Researcher: The target is an iron-binding zinc finger CDGSH type domain-containing protein from Bacteria, and its sequence is: MAGQSPNPSATALTGPTTSTGKSSPARTRPLNAVTLTSATGVTIYDDRSRCAHSGNCTDNLASVFRMGTEPWIDARGAPVADVIRVVKTCPSGALSYTTEAGGEPEEGKRGPRVTVAVDAPYHTRGVQIVSGDGEPYDLRERQTLCRCGGSRNKPFCDGTHWYIGFKHQMGDANSKK
The starting antibody Fv, as its VH and VL chains, is: VH: EVQLVESGGGLVQPGGSLRLSCAASEFTLSTYFMSWVRQAPGKGLEWVSVINPGDRTFYADSVKGRFTISRDSSKNTLYLQMNSLRAEDTAVYYCARDEPRSLFTYWGQGTLVTVSS VL: DIQMTQPPSPLFASVGDRVTITCRASQSVGKNVAWYQQKPGKAPKLLIYKASKLLSGVPSRFSGSGSETEFTLTISSLQPDDFATYYCQQHYDYQLTFGQGTKVEIK

Backbone model:
Amino acid sequence: MAGQSPNPSATALTGPTTSTGKSSPARTRPLNAVTLTSATGVTIYDDRSRCAHSGNCTDNLASVFRMGTEPWIDARGAPVADVIRVVKTCPSGALSYTTEAGGEPEEGKRGPRVTVAVDAPYHTRGVQIVSGDGEPYDLRERQTLCRCGGSRNKPFCDGTHWYIGFKHQMGDANSKK
Amino acid sequence: EVQLVESGGGLVQPGGSLRLSCAASEFTLSTYFMSWVRQAPGKGLEWVSVINPGDRTFYADSVKGRFTISRDSSKNTLYLQMNSLRAEDTAVYYCARDEPRSLFTYWGQGTLVTVSS
Amino acid sequence: DIQMTQPPSPLFASVGDRVTITCRASQSVGKNVAWYQQKPGKAPKLLIYKASKLLSGVPSRFSGSGSETEFTLTISSLQPDDFATYYCQQHYDYQLTFGQGTKVEIK
Repeated sequence: MAGQSPNPSATALTGPTTSTGKSSPARTRPLNAVTLTSATGVTIYDDRSRCAHSGNCTDNLASVFRMGTEPWIDARGAPVADVIRVVKTCPSGALSYTTEAGGEPEEGKRGPRVTVAVDAPYHTRGVQIVSGDGEPYDLRERQTLCRCGGSRNKPFCDGTHWYIGFKHQMGDANSKK
Repeated sequence: EVQLVESGGGLVQPGGSLRLSCAASEFTLSTYFMSWVRQAPGKGLEWVSVINPGDRTFYADSVKGRFTISRDSSKNTLYLQMNSLRAEDTAVYYCARDEPRSLFTYWGQGTLVTVSS
Repeated sequence: DIQMTQPPSPLFASVGDRVTITCRASQSVGKNVAWYQQKPGKAPKLLIYKASKLLSGVPSRFSGSGSETEFTLTISSLQPDDFATYYCQQHYDYQLTFGQGTKVEIK
């Protein structure tokens, strides 16, 4: 009915970014949870292990990102340009896309950035994350890093900050919860 | 169609234990936040507990230390272990799919737990 | 905890009436209020989130509005299927709270 859900593994493995460095299997395992939803001109990738639970997708394009419907993504629900625009607002890169022209293009050269958003994980853009043993995680244009200390997918945010009531209070890391 | 089916409710004495189950179909339970929400007879709704895809768990203060939420990904099933039950735990217990920022889109039909002497 | 307060039940109405149900939060929750419908013996059904966003499949006669501390659910022309209890819920804070419910009954 809604779009393309005949086979969950049919076209899955070409994500919008690829790492040229070594990765340990543990650091790349979130990619095997990717769900693809395709329509004319765009394929949307949904990696729920990286979702920071911002709600940007459902809030800003409900015709595509349909809370309470399965499958919850209908790539035909809006023009391709609107789909791309809203996917790019996903802070963690849990949502990403490809087109027939290829993967997600870089937005031109901008310096790497870490943004400390209110009551939220660290938002990174263009930052390489490297493990303590020197191995890089897969590079993604948009990533979120655990700030609250509670994520079960460290170094990445998994939405725990919401459920523990994390608040943006500098110098108050030992405050009671 | 997405379905959630609870089971395991029943009559139990105060201080007793029950384990509730919630079987999911038409979606992979382990990739979603899943919650238990309860409703005492004739009363409103009360959130009880949630588990995230990474098995991080959270509880309402009224049940913390007594209830344990868990899941079995191989059976696509959510559980609620309820220990040290009290009369005020009497309610219909619903499992629900918990969307970002704690919105409950799919619910089971509920299972009644009665805690009575 | 953020307390959500709904008017006393029941609210009596006739088919065809415009019905408005209110909900007050004890502190500002922005637009983070959801509305659920529950019929006897059934699980609740999510209708609206973020104060005004209608879920797919919910009839267009339902609408929501409000922000900060005052919220309303409106049924523009009540249908027989709409006699039910309606709950508001804040989804601003992780300590989730629901209103006590407002039952819409036949006049």

Modeller: Every structure and every binding effect discussed here is computed, not measured, and may turn out to be mistaken. Residues are numbered sequentially along each chain.

Researcher: Take VH Asn52→Gln, in CDR-H2. How does this variant do?

Modeller: It ranks worse than the starting design, which stays the running best. Asn52 hydrogen-bonds to the target's Asp158. Gln carries the same amide on a longer side chain, so the extra length may not suit this spot. The variant has no reliable modelled placement, so its new contacts are unknown.

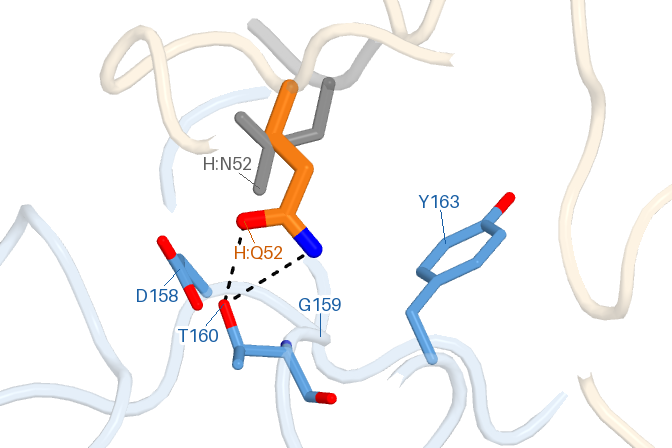
VH Asn52→Gln, with the old side chain in gray, the new one in orange and target residues Asp158, Gly159, Thr160 and Tyr163 in blue. In every panel, a dashed line is a polar contact in that particular model; the description keeps to bonds found in a majority of the models.

Researcher: What about VH Asp55→Glu + VH Arg101→Tyr + VL Tyr92→Leu, in CDR-H2, CDR-H3 and CDR-L3?

Modeller: Predicted binding is weaker, so the starting design is kept. Arg101 forms a salt bridge with the target's Asp59 and lies against Trp162. Tyr has no positive charge to offer Asp59, which probably hurts. Asp55 bonds to Arg152 through its backbone, and Tyr92 makes only slight contact with Trp162. The new pose is unreliable, and the three effects can't be separated.

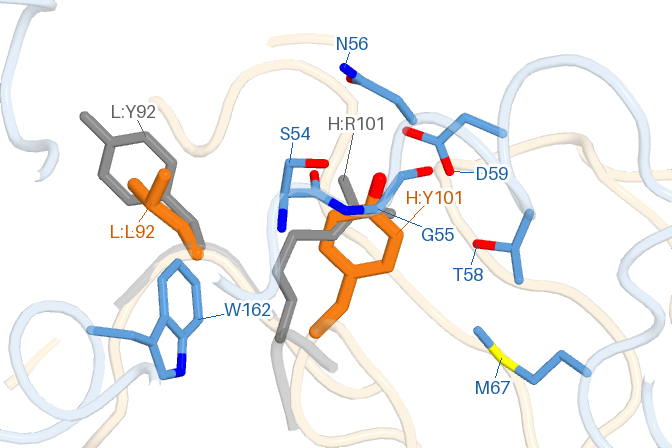
VH Arg101→Tyr and VL Tyr92→Leu, laid onto the earlier design's pose, near target residues Asp59, Met67 and Trp162.

Researcher: And VH Arg56→Ser + VH Arg101→Tyr + VH Ser102→Val, one mutation in CDR-H2 and two in CDR-H3?

Modeller: Predicted affinity decreases, and the running best is unchanged. Arg56 hydrogen-bonds to the backbone of the target's Gly150 and rests on Arg152, despite their like charges. Ser102 hydrogen-bonds to Trp162 and Tyr163. Arg101 again gives up its charge opposite Asp59, a likely part of the loss. No dependable pose shows what replaces these contacts.

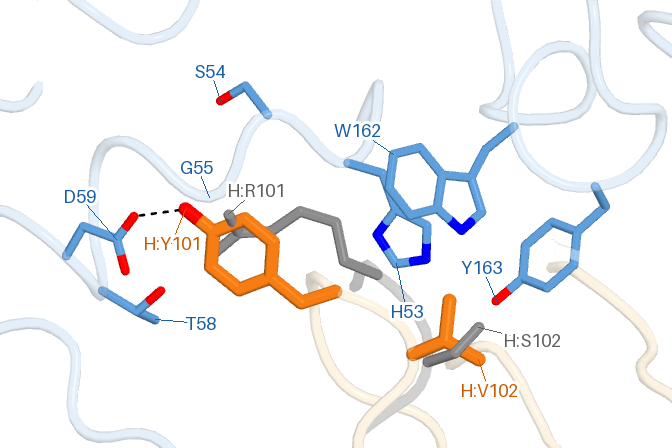
VH Arg101→Tyr and VH Ser102→Val near target residues Asp59, Trp162 and Tyr163.

Researcher: Next is VH Ser102→Arg + VL Ser56→Lys + VL Tyr94→Phe, in CDR-H3, CDR-L2 and CDR-L3.

Modeller: This variant is predicted to bind worse than the starting design, which remains in place. Ser102 holds its hydrogen bonds to the target's Trp162 and Tyr163, while VL Tyr94 lies against Tyr163, Ile164 and Gly165. VL Ser56 has little contact, only with Thr69. Without a trustworthy new pose, the contacts don't say which mutation is responsible.

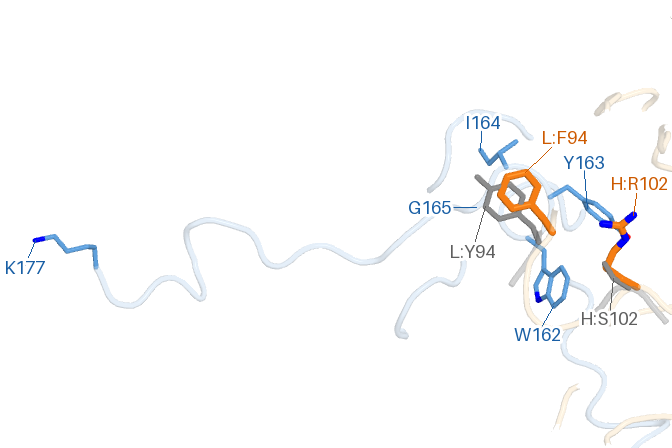
VH Ser102→Arg and VL Tyr94→Phe near target residues Trp162, Tyr163, Ile164 and Gly165.

Researcher: How about VH Thr31→Val + VH Tyr32→Phe + VH Arg101→Thr, two in CDR-H1 and one in CDR-H3?

Modeller: It ranks worse, and the starting design still leads. Thr31 reaches the target's Arg48 through its backbone. Tyr32 covers Arg48 and hydrogen-bonds to Glu70, a bond that Phe cannot make without the hydroxyl. Thr101 is also uncharged, so the salt bridge to Asp59 has to go. Either loss could contribute, but the model cannot place the variant with confidence.

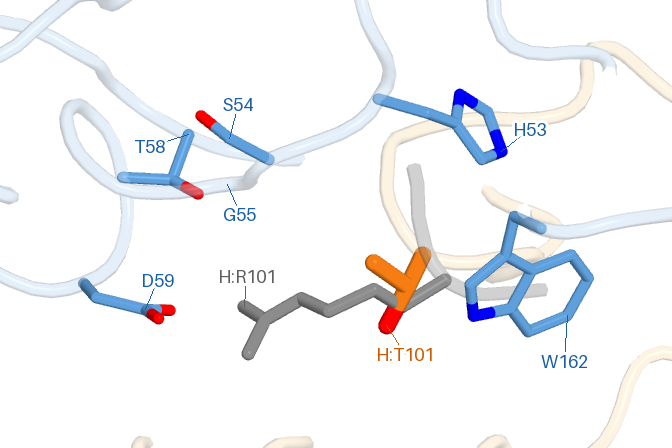
VH Arg101→Thr near target residues Asp59 and Trp162.

Researcher: Then VH Thr31→Glu + VH Arg101→Asp, in CDR-H1 and CDR-H3?

Modeller: Predicted affinity falls, so nothing is carried forward. Arg101 pairs with the target's Asp59. Asp101 would put a negative charge where a positive one was, and repulsion is a plausible reason for the drop. Glu31's share is unknown, since the pose is again uncertain.

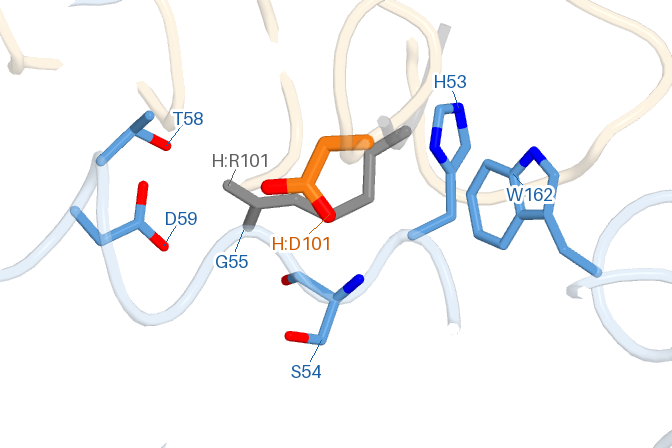
VH Arg101→Asp near target residues Asp59 and Trp162.

Researcher: Consider VH Gly54→Phe alone, in CDR-H2.

Modeller: Predicted binding is far stronger, and this variant becomes the running best. Gly54 has only a marginal contact with the target's Arg152. Phe54 lies against Arg29, Leu31, Arg152, Asn153 and Asp158, and its backbone hydrogen-bonds to Arg29. Nearby, Asn52 adds a bond to the backbone of Asp158 and Pro53 meets Ser49, while Tyr106 loses its bond to the backbone of Thr69. The gain probably comes from a large aromatic side chain covering surface that glycine leaves bare.

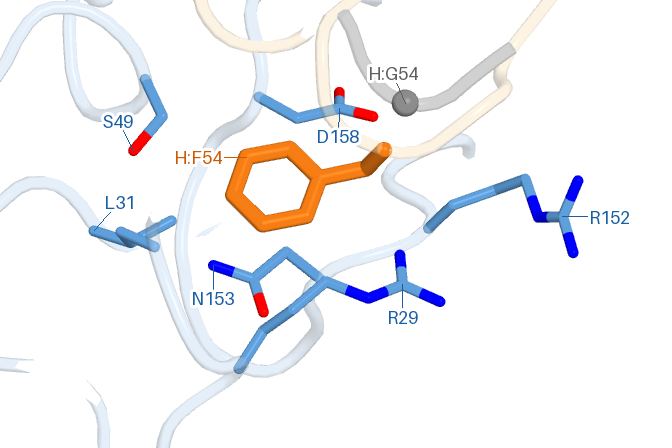
VH Gly54→Phe near target residues Arg29, Leu31, Arg152, Asn153 and Asp158.

Researcher: With Phe54 in place, what does VH Asn52→His + VH Arg101→His do, in CDR-H2 and CDR-H3?

Modeller: It ranks far worse, so the Phe54 design stays. His52 still hydrogen-bonds to the target's Asp158 and adds Thr160, but loses the bond to Asp158's backbone. His101 hydrogen-bonds to Asp59 without the salt bridge and no longer touches Trp162. A weaker charge at 101 may matter, though the two mutations are not tested apart.

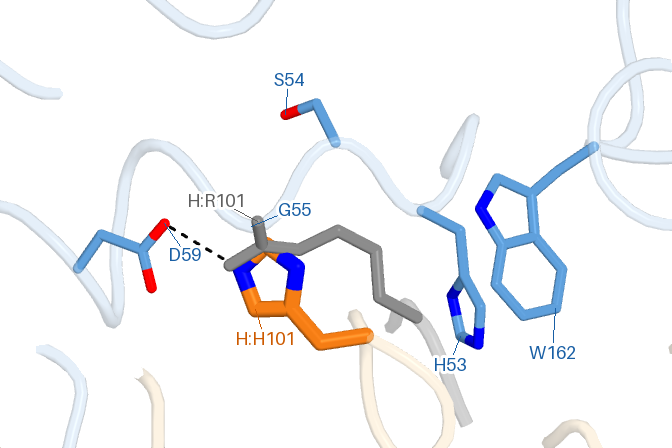
VH Arg101→His near target residues Asp59 and Trp162.

Researcher: Now VH Phe58→Arg + VH Arg97→Ile + VH Ser102→Asp, one in CDR-H2 and two in CDR-H3.

Modeller: This one is predicted to bind worse than the running best, which is kept. Phe58 sits against the target's Thr160, Tyr163 and Ile164; Arg58 keeps only Tyr163, adding a bond to its backbone. Arg97 loses its salt bridge with Glu70, as uncharged Ile must, and this may be costly. Asp102 retains the hydrogen bonds to Trp162 and Tyr163. The mutations' separate effects remain unknown.

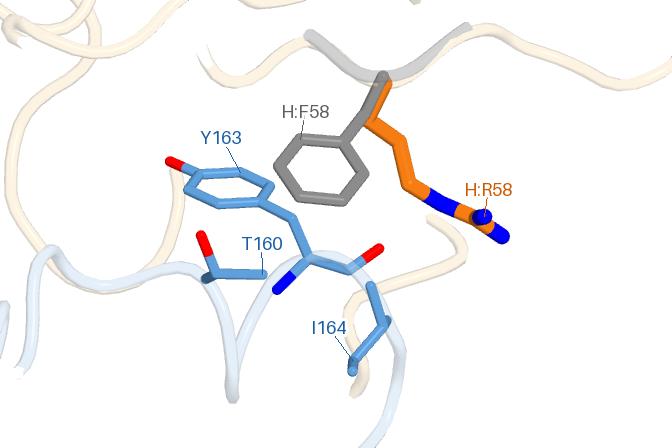
VH Phe58→Arg near target residues Thr160, Tyr163 and Ile164.

Researcher: What of VH Phe33→Ile + VH Phe58→Ile, in CDR-H1 and CDR-H2?

Modeller: Predicted affinity increases, and both mutations are carried forward. The contacts don't explain why. Ile33 keeps the target's His53 but loses Tyr163, while Ile58 keeps Tyr163 but loses Thr160 and Ile164. Arg56 picks up Thr160 and drops its bond to the backbone of Gly150. Neither Ile can be credited alone.

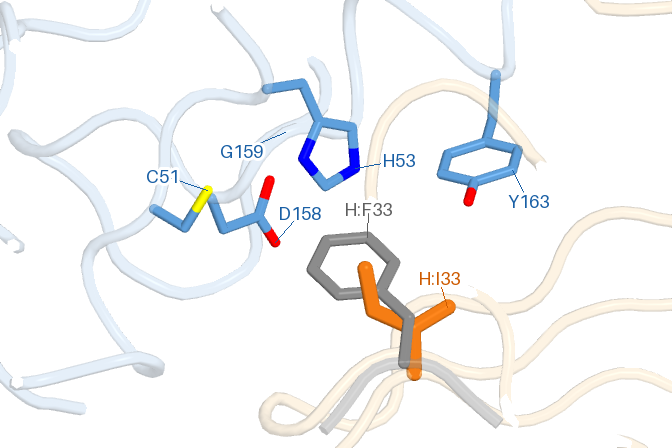
VH Phe33→Ile near target residues His53, Gly159 and Tyr163.

Researcher: Try VH Arg101→Asn by itself, in CDR-H3.

Modeller: Predicted binding is weaker, and the running best keeps Arg101. This is a clean test of the position. Asn101 still lies against the target's Trp162, but the salt bridge with Asp59 is gone. Asn is polar but neutral, so the missing positive charge is the likely reason.

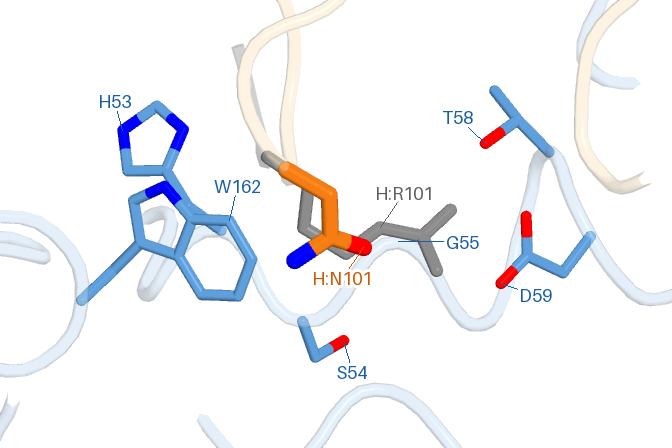
VH Arg101→Asn near target residues Asp59 and Trp162.

Researcher: And VH Val50→Tyr + VH Asp98→Tyr + VL Tyr49→Leu, in CDR-H2, CDR-H3 and the VL framework?

Modeller: Predicted affinity drops by a large margin, so the running best stands. Tyr50 touches the target's Tyr163 just as Val50 does. Tyr98 replaces a hydrogen bond to Tyr163 with simple contact. VL Leu49 still meets Met67 but loses Thr58, including the bond to its backbone, which a hydrocarbon side chain cannot form. VL Lys50's salt bridge with Asp59 also disappears. The blame can't be divided.

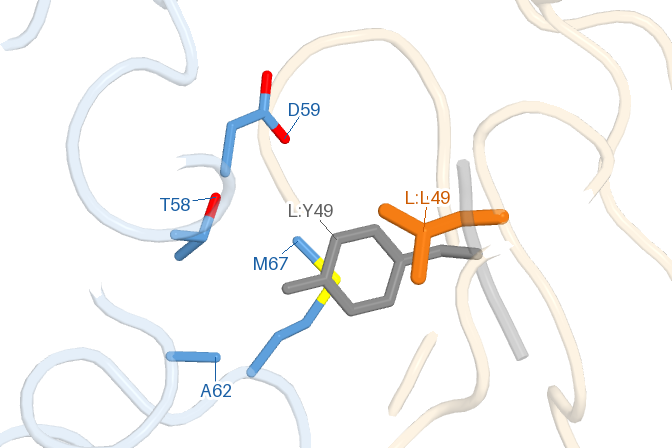
VL Tyr49→Leu near target residues Thr58, Asp59 and Met67.

Researcher: How does VH Val50→Lys + VL Tyr49→Asp + VL Tyr94→Leu fare, in CDR-H2, the VL framework and CDR-L3?

Modeller: It ranks far worse than the running best, which is unchanged. Lys50 still rests on the target's Tyr163. VL Asp49 loses Thr58 and nearly all contact with Met67. VL Leu94 keeps Tyr163 but gives up Trp162, Ile164 and Gly165, perhaps because it is smaller than Tyr. With three mutations together, none can be singled out.

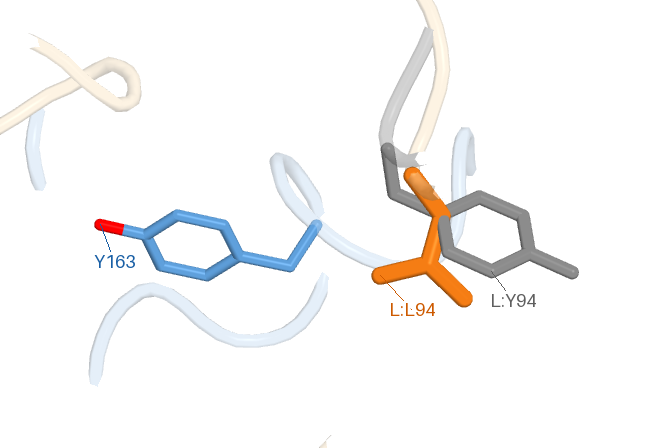
VL Tyr94→Leu near target residue Tyr163, with the old binder laid onto the new pose.

Researcher: Next, VH Asn52→Asp + VH Pro53→Leu + VH Phe54→Tyr, all in CDR-H2.

Modeller: Predicted binding is far weaker, and Asn52, Pro53 and Phe54 are retained. Leu53 gains contact with the target's Leu31 and Arg48. Tyr54 keeps Phe54's neighbors and adds Arg29, plus hydrogen bonds to Asn153 and the backbone of Ser49. Asp52, however, swaps two hydrogen bonds with Asp158 for a like charge beside it. That repulsion may outweigh the gains, though the trio isn't separated.

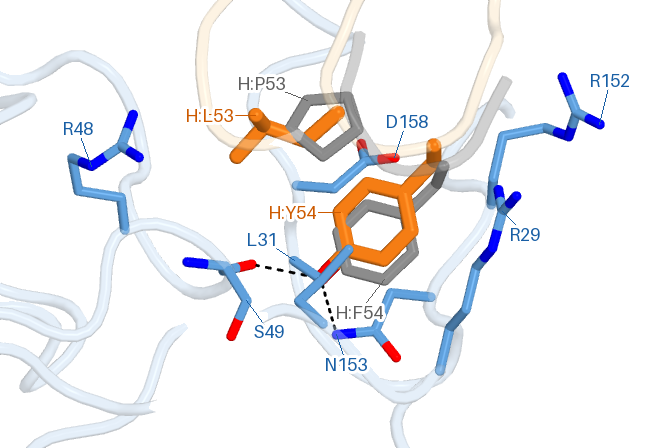
VH Pro53→Leu and VH Phe54→Tyr near target residues Arg29, Leu31, Ser49, Arg152 and Asn153.

Researcher: What about VH Ile33→Glu + VH Asn52→Trp + VH Pro100→Leu, across the three VH loops?

Modeller: This variant is predicted to bind far worse, so it is dropped. Glu33 gains a salt bridge with the target's Arg48 and a hydrogen bond to His53. Trp52 bonds to Asp158 and Thr160, but loses the bond to Asp158's backbone. Leu100 trades Cys51 for Met67 while keeping His53. Meanwhile Arg101 loses its salt bridge with Asp59, which may help explain why the new contacts don't pay off.

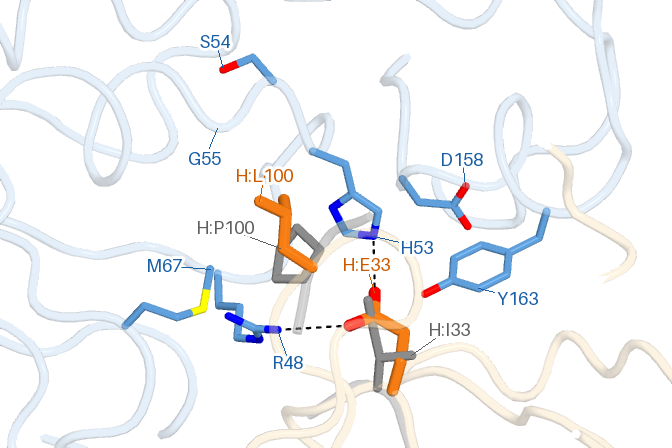
VH Ile33→Glu and VH Pro100→Leu near target residues Arg48, His53, Met67 and Tyr163.

Researcher: Then VH Ile33→Phe + VH Ser102→Pro + VL Asp93→Gly, in CDR-H1, CDR-H3 and CDR-L3?

Modeller: It ranks better and becomes the running best, with all three mutations carried forward. Phe33, the starting residue, returns and touches the target's Gly159 and Tyr163 as well as His53; its larger aromatic ring may help. Pro102 gives up a hydrogen bond to Trp162 and lies against Tyr163. At VL 93, contact with Trp162 is slight before and after. How much each mutation contributes is unresolved.

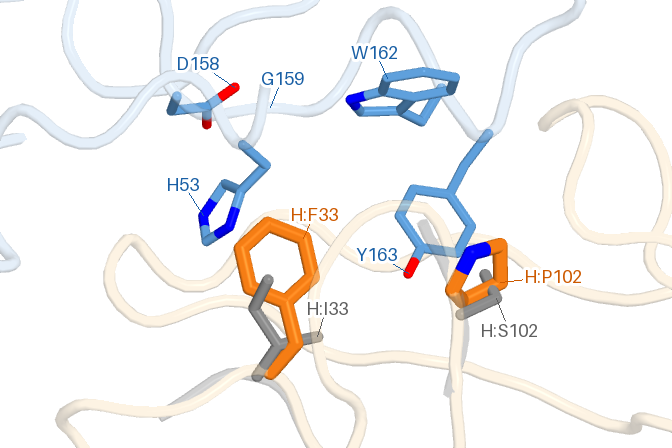
VH Ile33→Phe and VH Ser102→Pro near target residues His53, Gly159, Trp162 and Tyr163.

Researcher: And VH Arg97→Asn + VH Arg101→Tyr + VL Leu55→Val, two in CDR-H3 and one in CDR-L2?

Modeller: Predicted affinity falls, and the running best is not replaced. Asn97 loses the salt bridge with the target's Glu70. Tyr101 keeps Trp162, adds Gly55 and hydrogen-bonds to Asp59, but cannot supply Arg's charge. VL Val55, one carbon shorter than Leu, has little left of the contact with Met67. Losing two charge pairs is a plausible cause, but the mutations arrive together.

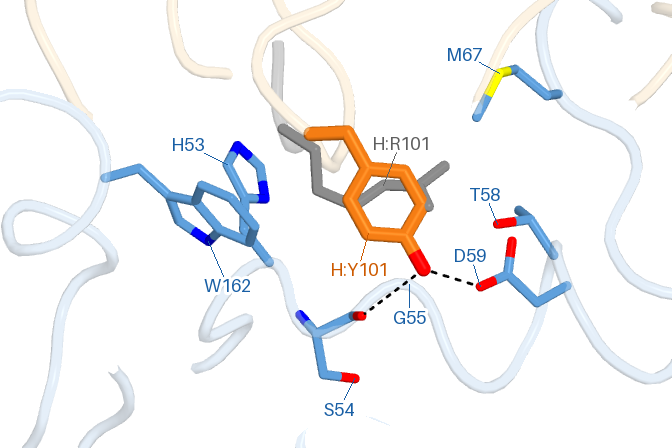
VH Arg101→Tyr near target residues Gly55, Asp59 and Trp162.

Researcher: Which design finishes as the best, and how does it compare with the start?

Modeller: It is the variant that restores Phe33. It differs from the start by VH Gly54→Phe + VH Phe58→Ile + VH Ser102→Pro + VL Asp93→Gly, and is predicted to bind far better. Its sequences are: VH: EVQLVESGGGLVQPGGSLRLSCAASEFTLSTYFMSWVRQAPGKGLEWVSVINPFDRTIYADSVKGRFTISRDSSKNTLYLQMNSLRAEDTAVYYCARDEPRPLFTYWGQGTLVTVSS VL: DIQMTQPPSPLFASVGDRVTITCRASQSVGKNVAWYQQKPGKAPKLLIYKASKLLSGVPSRFSGSGSETEFTLTISSLQPDDFATYYCQQHYGYQLTFGQGTKVEIK

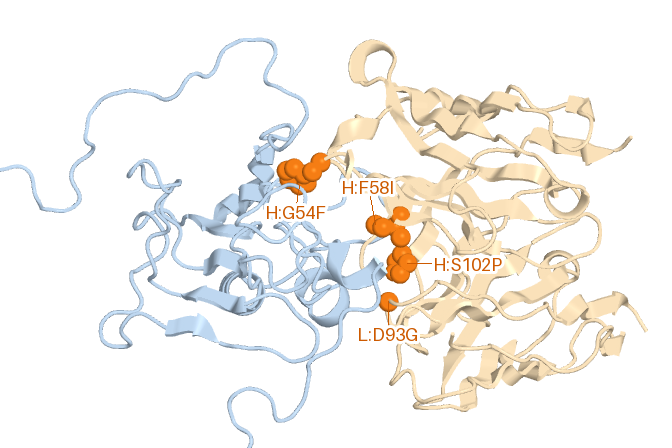
The whole final complex, with the target in pale blue, the binder in pale orange and the side chains that differ from the start as orange spheres.

Researcher: So what does this target want from a binder?

Modeller: The predictions favor a large aromatic side chain at VH 54, over the target's Arg152, Asn153 and Asp158. Gly54→Phe is the clearest gain because it is tested alone. Tyr54 makes similar contacts, but appears only alongside Asp52 and Leu53, so it isn't ruled out.

They also favor a full positive charge at VH 101, facing Asp59. Tyr, Thr, Asp, His and Asn all rank worse there, and Asn does so alone. A hydrogen bond to Asp59 doesn't appear to be enough. Arg97, opposite Glu70, looks similar, but its replacements are tested only in combinations.

At VH 52, keep the short amide of Asn beside Asp158. Gln is worse alone; His, Asp and Trp are worse in company. An acid here is best avoided.

Around Tyr163, VH 58 tolerates Ile and VH 102 tolerates Pro, each within an improved combination. Phe33 belongs to the best design, yet Ile33 also appears in an improvement, so that preference is tentative. In VL, keeping Tyr49 near Thr58 and Met67, and Tyr94 near Ile164, is the cautious choice: every variant that changes them ranks worse, but always with other mutations.